Side-chain choices in a minibinder against AArcMg_3524

The target is AArcMg_3524, a protein of the UPF0201 family. Its binding site combines a helical surface, where nonpolar and charged side chains sit together, with two loops that carry acidic residues. The binder is a helical miniprotein of 81 residues. Every structure and binding outcome described here is computed, not measured.

Target sequence: MTGVYRVDVEITAPVFDTEVTSRVADAITSIFPNADLEESFGEIRGEAHSLEHFSELLHRQEILDTARGEFFSNREGDVFSFALKKQAAFEGRVNFSVGEPDELGEIAVRVRVDEPTLEAYVDQVAPPTEDGRPVEG

Starting binder sequence: MSPKEVMKAMYEYSEKILKEAEEKGIKLKKPLKEIRKLQEKYSILHLISMLKTEEEKRELLEEFRKYRKVLRKLEKIAAKQ

At the start, binder helix 3 lies against the target's helical surface, which includes Arg23, Val24, Lys86, Gln87, Phe90 and Glu91. Helices 2 and 4 meet the target loop holding Asp17 and Thr18, while helices 3 and 4 reach the loop holding Glu103 and Leu104. Each variant is made from the current lead, the best design so far, and compared with it. Below, residues belong to the binder unless marked as the target's.

1. Ile48Tyr replaces a helix 3 isoleucine that rests against target Gln87 and Leu104. Predicted binding is much stronger, and this variant becomes the current lead. Tyrosine keeps both partners, so its larger ring may simply fill the space better. Nearby, His46 gains contact with target Phe90, while Ile44 and Leu45 lose some packing.

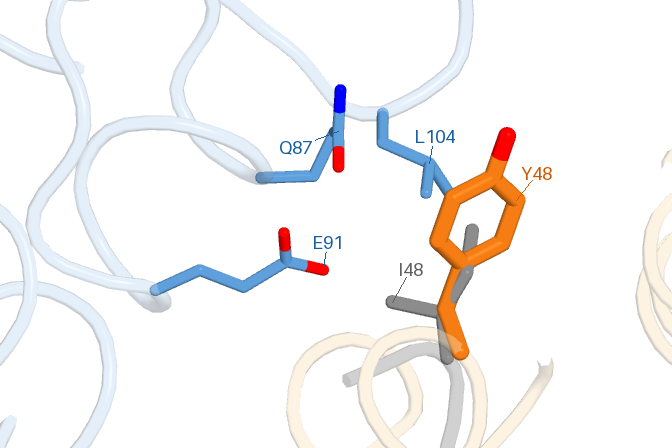
Ile48Tyr near target Gln87, Glu91 and Leu104, with the old side chain gray, the new one orange and target residues blue. The close-ups each come from a single predicted structure, whose polar contacts are dashed; the discussion ignores those that don't recur across predictions.

2. Arg68Pro alters a helix 4 arginine that lies against target Thr18 and forms a salt bridge with target Glu103. The replacement is expected to hurt binding badly, and the lead is unchanged. No reliable bound structure emerges. Proline removes the positive charge and tends to disrupt helices, and either effect could be responsible.

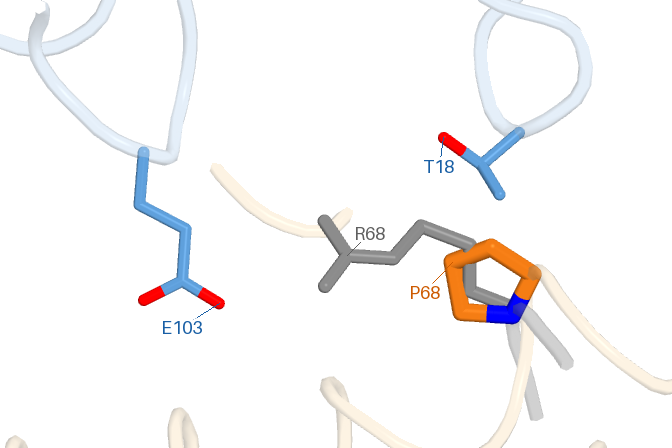
Arg68Pro, overlaid on the earlier design's pose, with target Thr18 and Glu103.

3. Ser49Glu changes a small helix 3 residue tucked against target Phe90 and Glu91. Predicted binding is far weaker, so serine stays. The binder's placement becomes uncertain. A likely cause is that glutamate brings both bulk and negative charge next to the target's own glutamate.

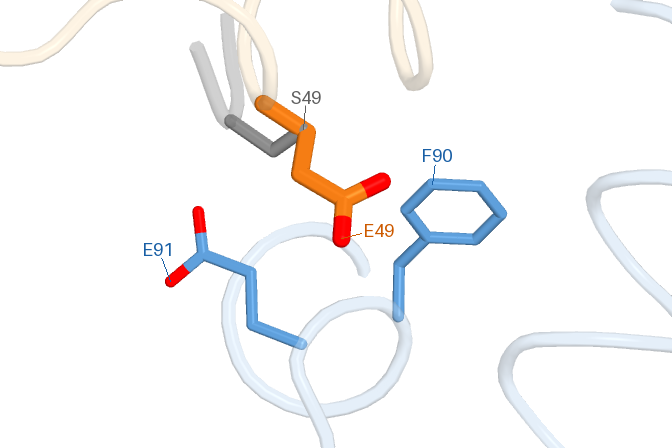
Ser49Glu beside target Phe90 and Glu91.

4. Leu61Phe + Arg68Ser changes two helix 4 residues: the leucine touches target Leu104, and the arginine meets target Thr18 and Glu103. The pair is expected to reduce affinity and is dropped. Phe61 still reaches target Leu104, but Tyr48 no longer does, and Ser68 only grazes target Thr18. The missing salt bridge is a plausible cause, though the larger ring at position 61 may contribute.

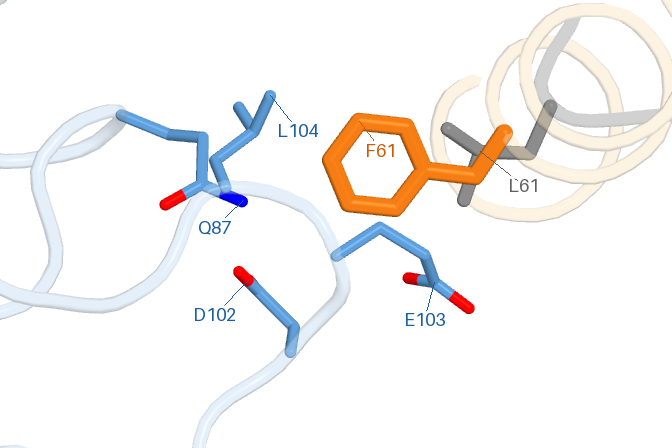
Leu61Phe with target Gln87, Asp102, Glu103 and Leu104.

5. Arg65Leu replaces the other helix 4 arginine paired with target Glu103. Predicted binding is much weaker, and the arginine is retained. The complex cannot be modelled with confidence. Leucine suits a helix but cannot pair with a carboxylate, which suggests that Arg68 alone is not enough at this acidic loop.

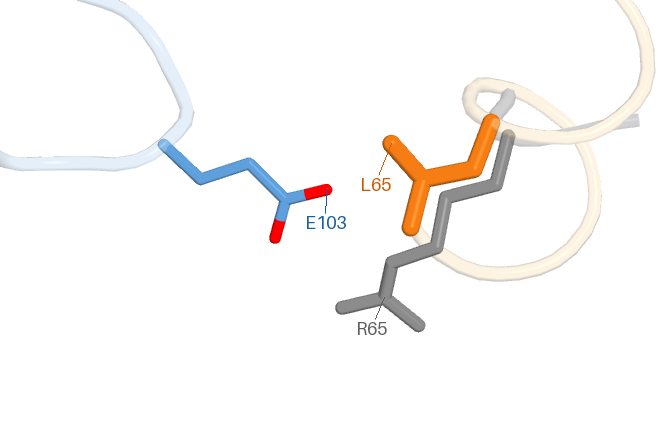
Arg65Leu, overlaid on the earlier design's pose, with target Glu103.

6. Gln39His + Arg65Lys changes that same arginine along with a helix 2 glutamine, which hydrogen-bonds to the backbone of target Asp17 and touches target Thr18. Together they are expected to reduce affinity sharply, and neither is kept. There is no dependable pose to inspect. Lysine preserves the charge, so the glutamine's hydrogen bond, the arginine's reach or both may matter.

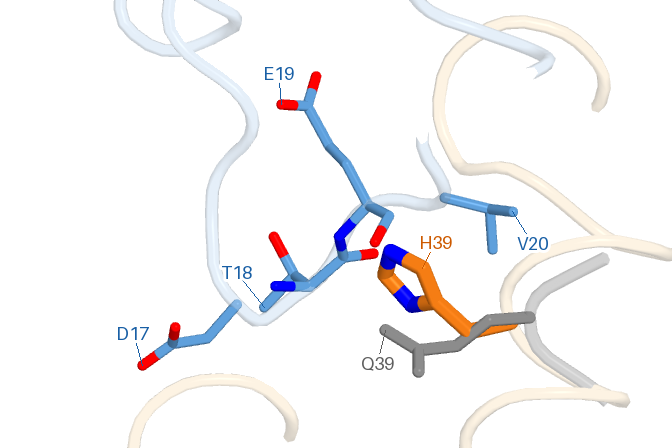
Gln39His, overlaid on the earlier design's pose, with target Asp17, Thr18, Glu19 and Val20.

7. Leu45Ile + Tyr67Met replaces a helix 3 leucine seated among target Lys86, Gln87 and Phe90, and a helix 4 tyrosine that just brushes target Thr18. The lead holds, as predicted binding is far weaker. No clear docking arrangement is found. Isoleucine branches close to the backbone and may fit poorly here, but its effect cannot be separated from methionine's.

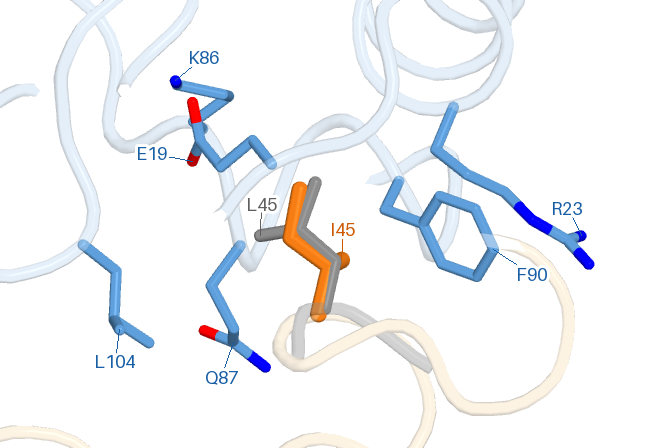
Leu45Ile among target Glu19, Arg23, Lys86, Gln87, Phe90 and Leu104.

8. Ile17Lys + Leu45Phe changes a helix 1 residue with no consistent target contact, plus the leucine against target Lys86, Gln87 and Phe90. Predicted binding is about the same, and the lead stays. Lys17 makes no lasting contact either. Phe45 keeps the leucine's partners, adds target Glu19, Arg23 and Val24, and makes a backbone hydrogen bond to target Gln87. The pocket apparently accepts a ring, although extra contacts need not improve a design.

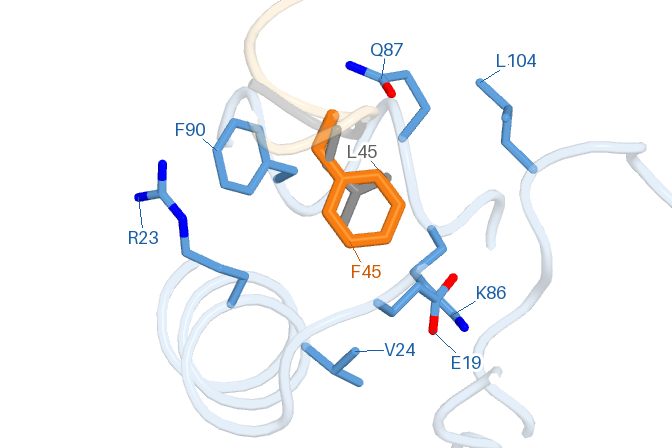
Leu45Phe among target Glu19, Arg23, Val24, Lys86, Gln87, Phe90 and Leu104.

9. Tyr67Trp enlarges the helix 4 ring that skims target Thr18. This is expected to hurt binding, so tyrosine remains. Tryptophan settles against target Thr18 and Arg72 gains a salt bridge to target Asp17, but Gln39 loses its contacts with both. The bulkier ring seems to win its place at the expense of a more useful interaction.

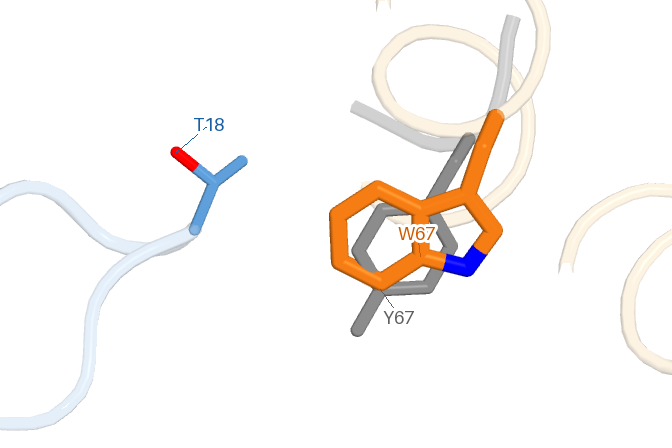
Tyr67Trp beside target Thr18.

10. Ser43Leu + Tyr48His alters a loop serine touching target Arg23 and the tyrosine against target Gln87 and Leu104. Predicted binding is much weaker, and the pair is set aside. The bound arrangement is too uncertain to read. Histidine may fill the tyrosine's space poorly, or leucine may crowd the loop.

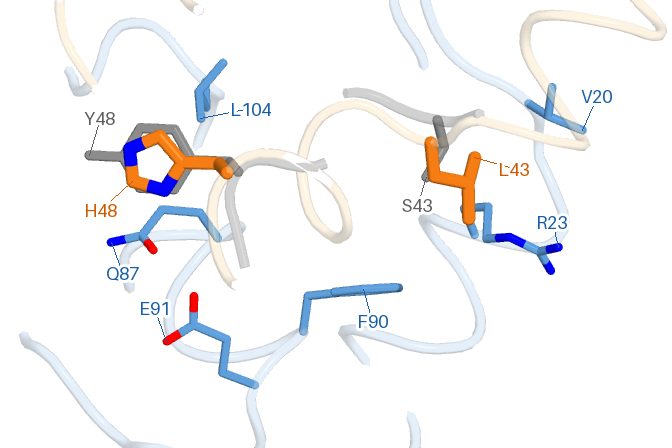
Tyr48His and Ser43Leu, overlaid on the earlier design's pose, with target Val20, Arg23, Gln87, Phe90, Glu91 and Leu104.

11. Ile44Lys + Arg72Thr replaces a helix 3 isoleucine in marginal contact with target Leu104 and a helix 4 arginine with no stable partner in the current lead. The combination is expected to reduce affinity greatly and is not adopted. It yields no trustworthy pose, and the sparse original contacts do not explain so large an effect.

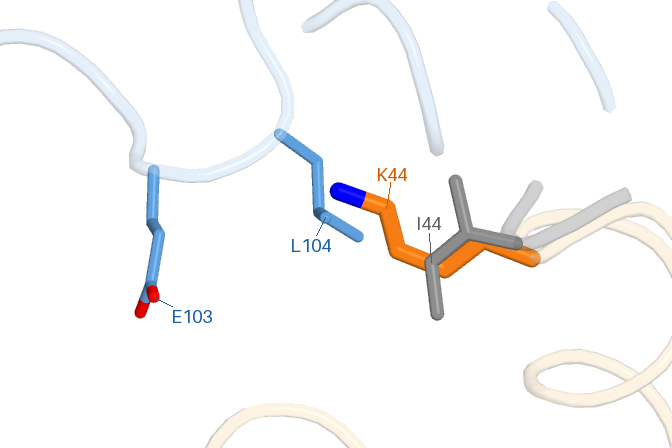
Ile44Lys, overlaid on the earlier design's pose, with target Glu103 and Leu104.

12. Arg68Leu puts a nonpolar side chain in place of the arginine that meets target Thr18 and Glu103. Predicted binding is far weaker, leaving the lead as it is. The binder cannot be placed reliably. Since leucine, unlike proline, favors helices, the lost salt bridge is the simplest explanation shared by all the replacements at this position.

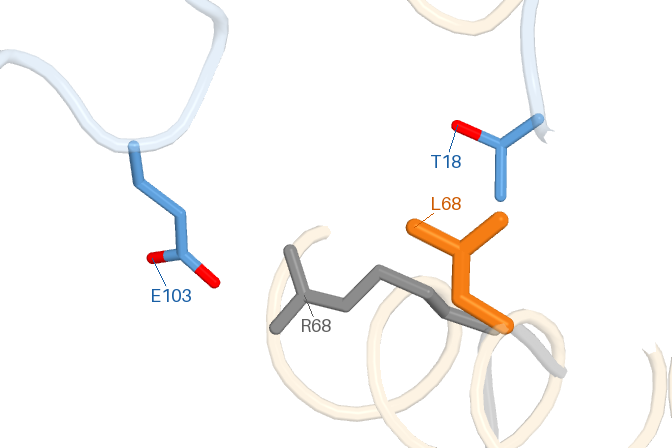
Arg68Leu, overlaid on the earlier design's pose, with target Thr18 and Glu103.

13. Leu61Ala shortens the helix 4 side chain that meets target Leu104. The change is expected to hurt binding severely, and leucine is kept. No convincing complex results. Alanine's methyl group is probably too short to cover the target's leucine, leaving a gap in the nonpolar packing.

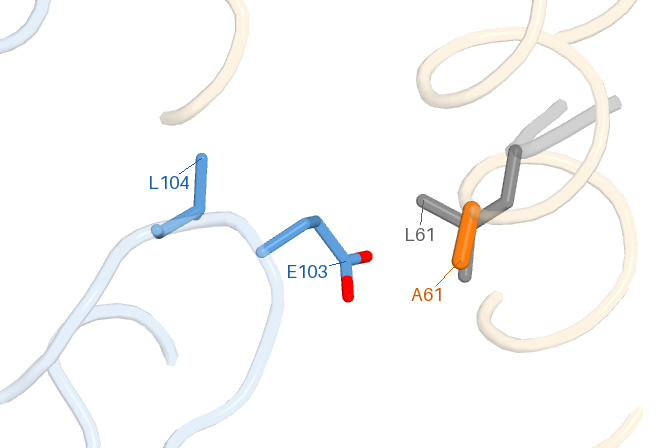
Leu61Ala near target Glu103 and Leu104.

14. His46Ala + Tyr48Ile trims a helix 3 histidine lying on target Phe90 and restores the starting residue beside target Gln87 and Leu104. Predicted binding is weaker, so the lead stands. Both positions keep their partners, and Lys57 gains a salt bridge to target Glu91. In light of variant 1, losing the tyrosine probably contributes, while alanine's share is unclear.

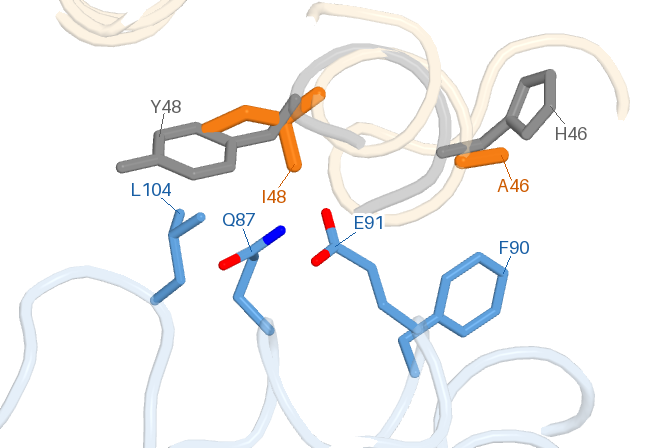
Tyr48Ile and His46Ala with target Gln87, Phe90, Glu91 and Leu104.

15. Glu40Val + Arg65Val changes a helix 2 glutamate, which touches target Val20 and has a backbone hydrogen bond to target Arg23, and an arginine paired with target Glu103. These replacements are expected to reduce affinity steeply and are discarded. The pose is left unresolved. Losing Arg65 may suffice, as in variant 5, and valine's low helix preference could add to the cost.

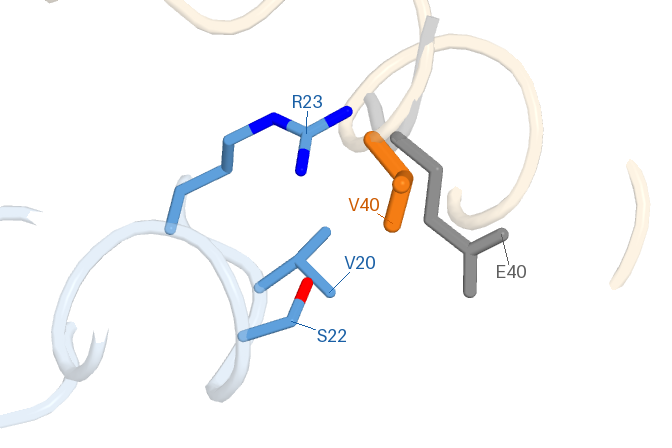
Glu40Val, overlaid on the earlier design's pose, with target Val20, Ser22 and Arg23.

16. Phe64Tyr + Glu75Asn alters helix 4, where the phenylalanine contacts target Thr18 and Leu104 and the glutamate hardly reaches target Asp17. Predicted binding is stronger, and both replacements enter the current lead. Tyr64 keeps the ring's packing and adds a hydrogen bond to target Thr18. Asn75 hydrogen-bonds to target Asp17, where glutamate had offered a like charge. Either replacement could account for the gain.

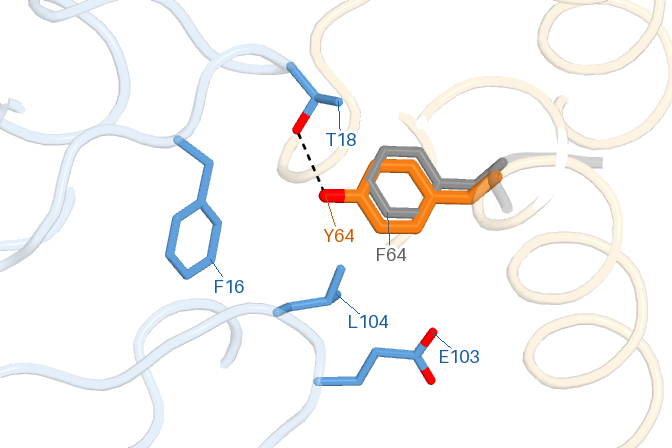
Phe64Tyr with target Phe16, Thr18, Glu103 and Leu104.

17. His46Asp + Leu71Ile replaces the histidine on target Phe90 and a helix 4 leucine against target Asp17 and Thr18. The pair is expected to enhance affinity and is carried forward. Asp46 forms a salt bridge with target Arg23, Ser43 shifts from that arginine to target Val20, and Ile71 retains only target Thr18. The new charge pair is a likely reason, though it is not tested alone.

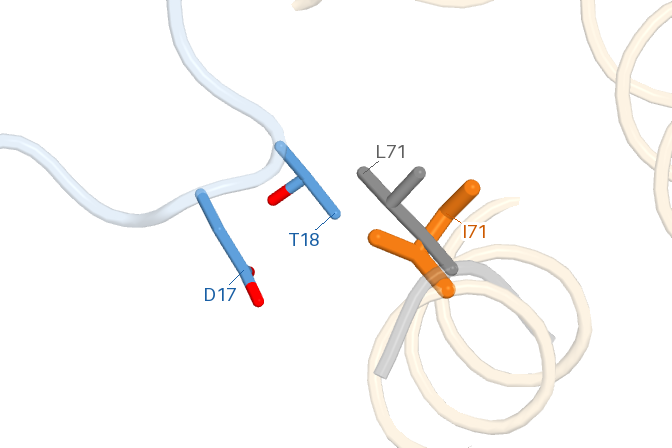
Leu71Ile beside target Asp17 and Thr18.

18. Asp46Phe + Tyr67Ala changes the aspartate paired with target Arg23 and the tyrosine that now rests on target Thr18. Predicted binding is much weaker, and neither replacement is retained. Phe46 contacts target Phe90 instead, Ala67 has no regular partner, and Asn75 loses its hydrogen bond. A backbone hydrogen bond from Glu40 to target Arg23 and a salt bridge from Arg72 to target Asp17 appear, but seemingly cannot offset these losses.

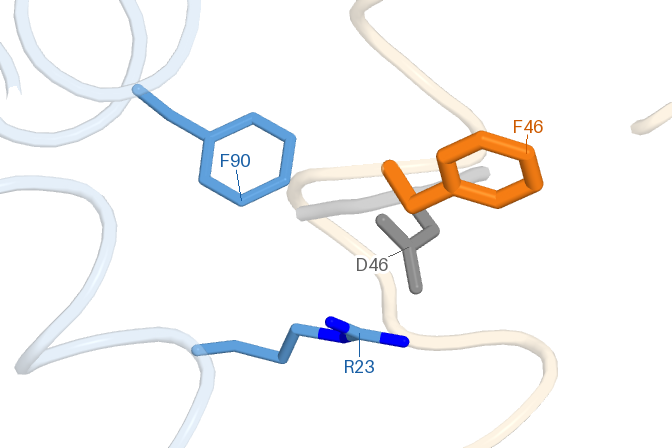
Asp46Phe with target Arg23 and Phe90.

19. Leu45Lys + Tyr64Trp replaces the leucine now surrounded by target Arg23, Val24, Lys86, Gln87 and Phe90, and the tyrosine spanning target Thr18 and Leu104. The variant is expected to hurt binding greatly, so the lead is unchanged. Its position on the target is uncertain. Burying a lysine may be costly, and tryptophan is bulkier than tyrosine and lacks its hydroxyl, so either could be responsible.

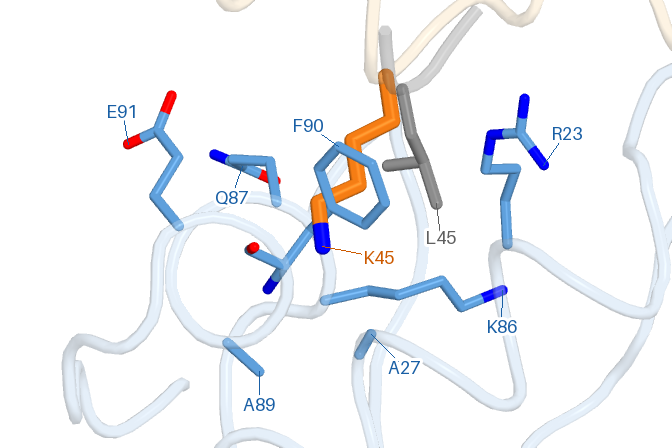
Leu45Lys, overlaid on the earlier design's pose, with target Arg23, Ala27, Lys86, Gln87, Ala89, Phe90 and Glu91.

The best design overall is variant 17, which carries His46Asp + Ile48Tyr + Phe64Tyr + Leu71Ile + Glu75Asn. Its predicted binding is much stronger than that of the starting design, and its interface is modelled with confidence.

Final binder sequence: MSPKEVMKAMYEYSEKILKEAEEKGIKLKKPLKEIRKLQEKYSILDLYSMLKTEEEKRELLEEYRKYRKVIRKLNKIAAKQ

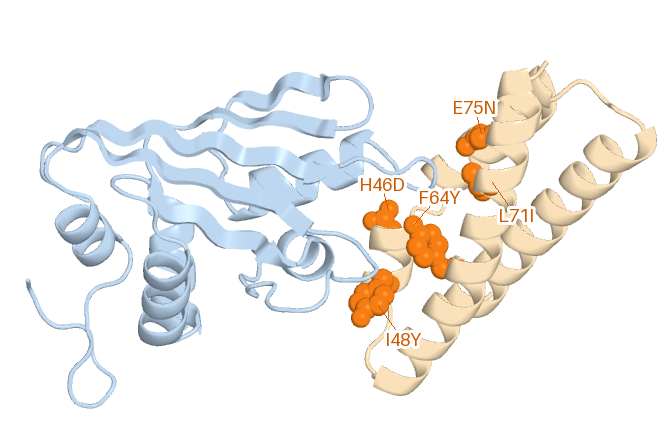
The final complex, with the target pale blue, the binder pale orange and side chains that differ from the start as orange spheres.

On helix 3, the predictions favor a nonpolar residue at position 45, either leucine or apparently phenylalanine, in the pocket beside target Phe90. They prefer tyrosine at 48 against target Gln87 and Leu104, the only gain traced to a single replacement. The favored design also keeps a small serine at 49 and has aspartate at 46, opposite target Arg23.

On helix 4, they favor arginines at both 65 and 68 for target Glu103, and leucine at 61 to cover target Leu104. The target's Asp17 and Thr18 appear best served by neutral hydrogen-bonding side chains, namely Tyr64, Asn75 and helix 2's Gln39, with packing from Tyr67 and Ile71.

The predictions argue against removing either arginine, shrinking Leu61, placing glutamate at 49 or enlarging Tyr67 to tryptophan. Lysine at 44 or 45, isoleucine at 45, histidine at 39 or 48, phenylalanine at 46 and tryptophan at 64 also look unfavorable, though less certainly, because each appears only alongside another replacement.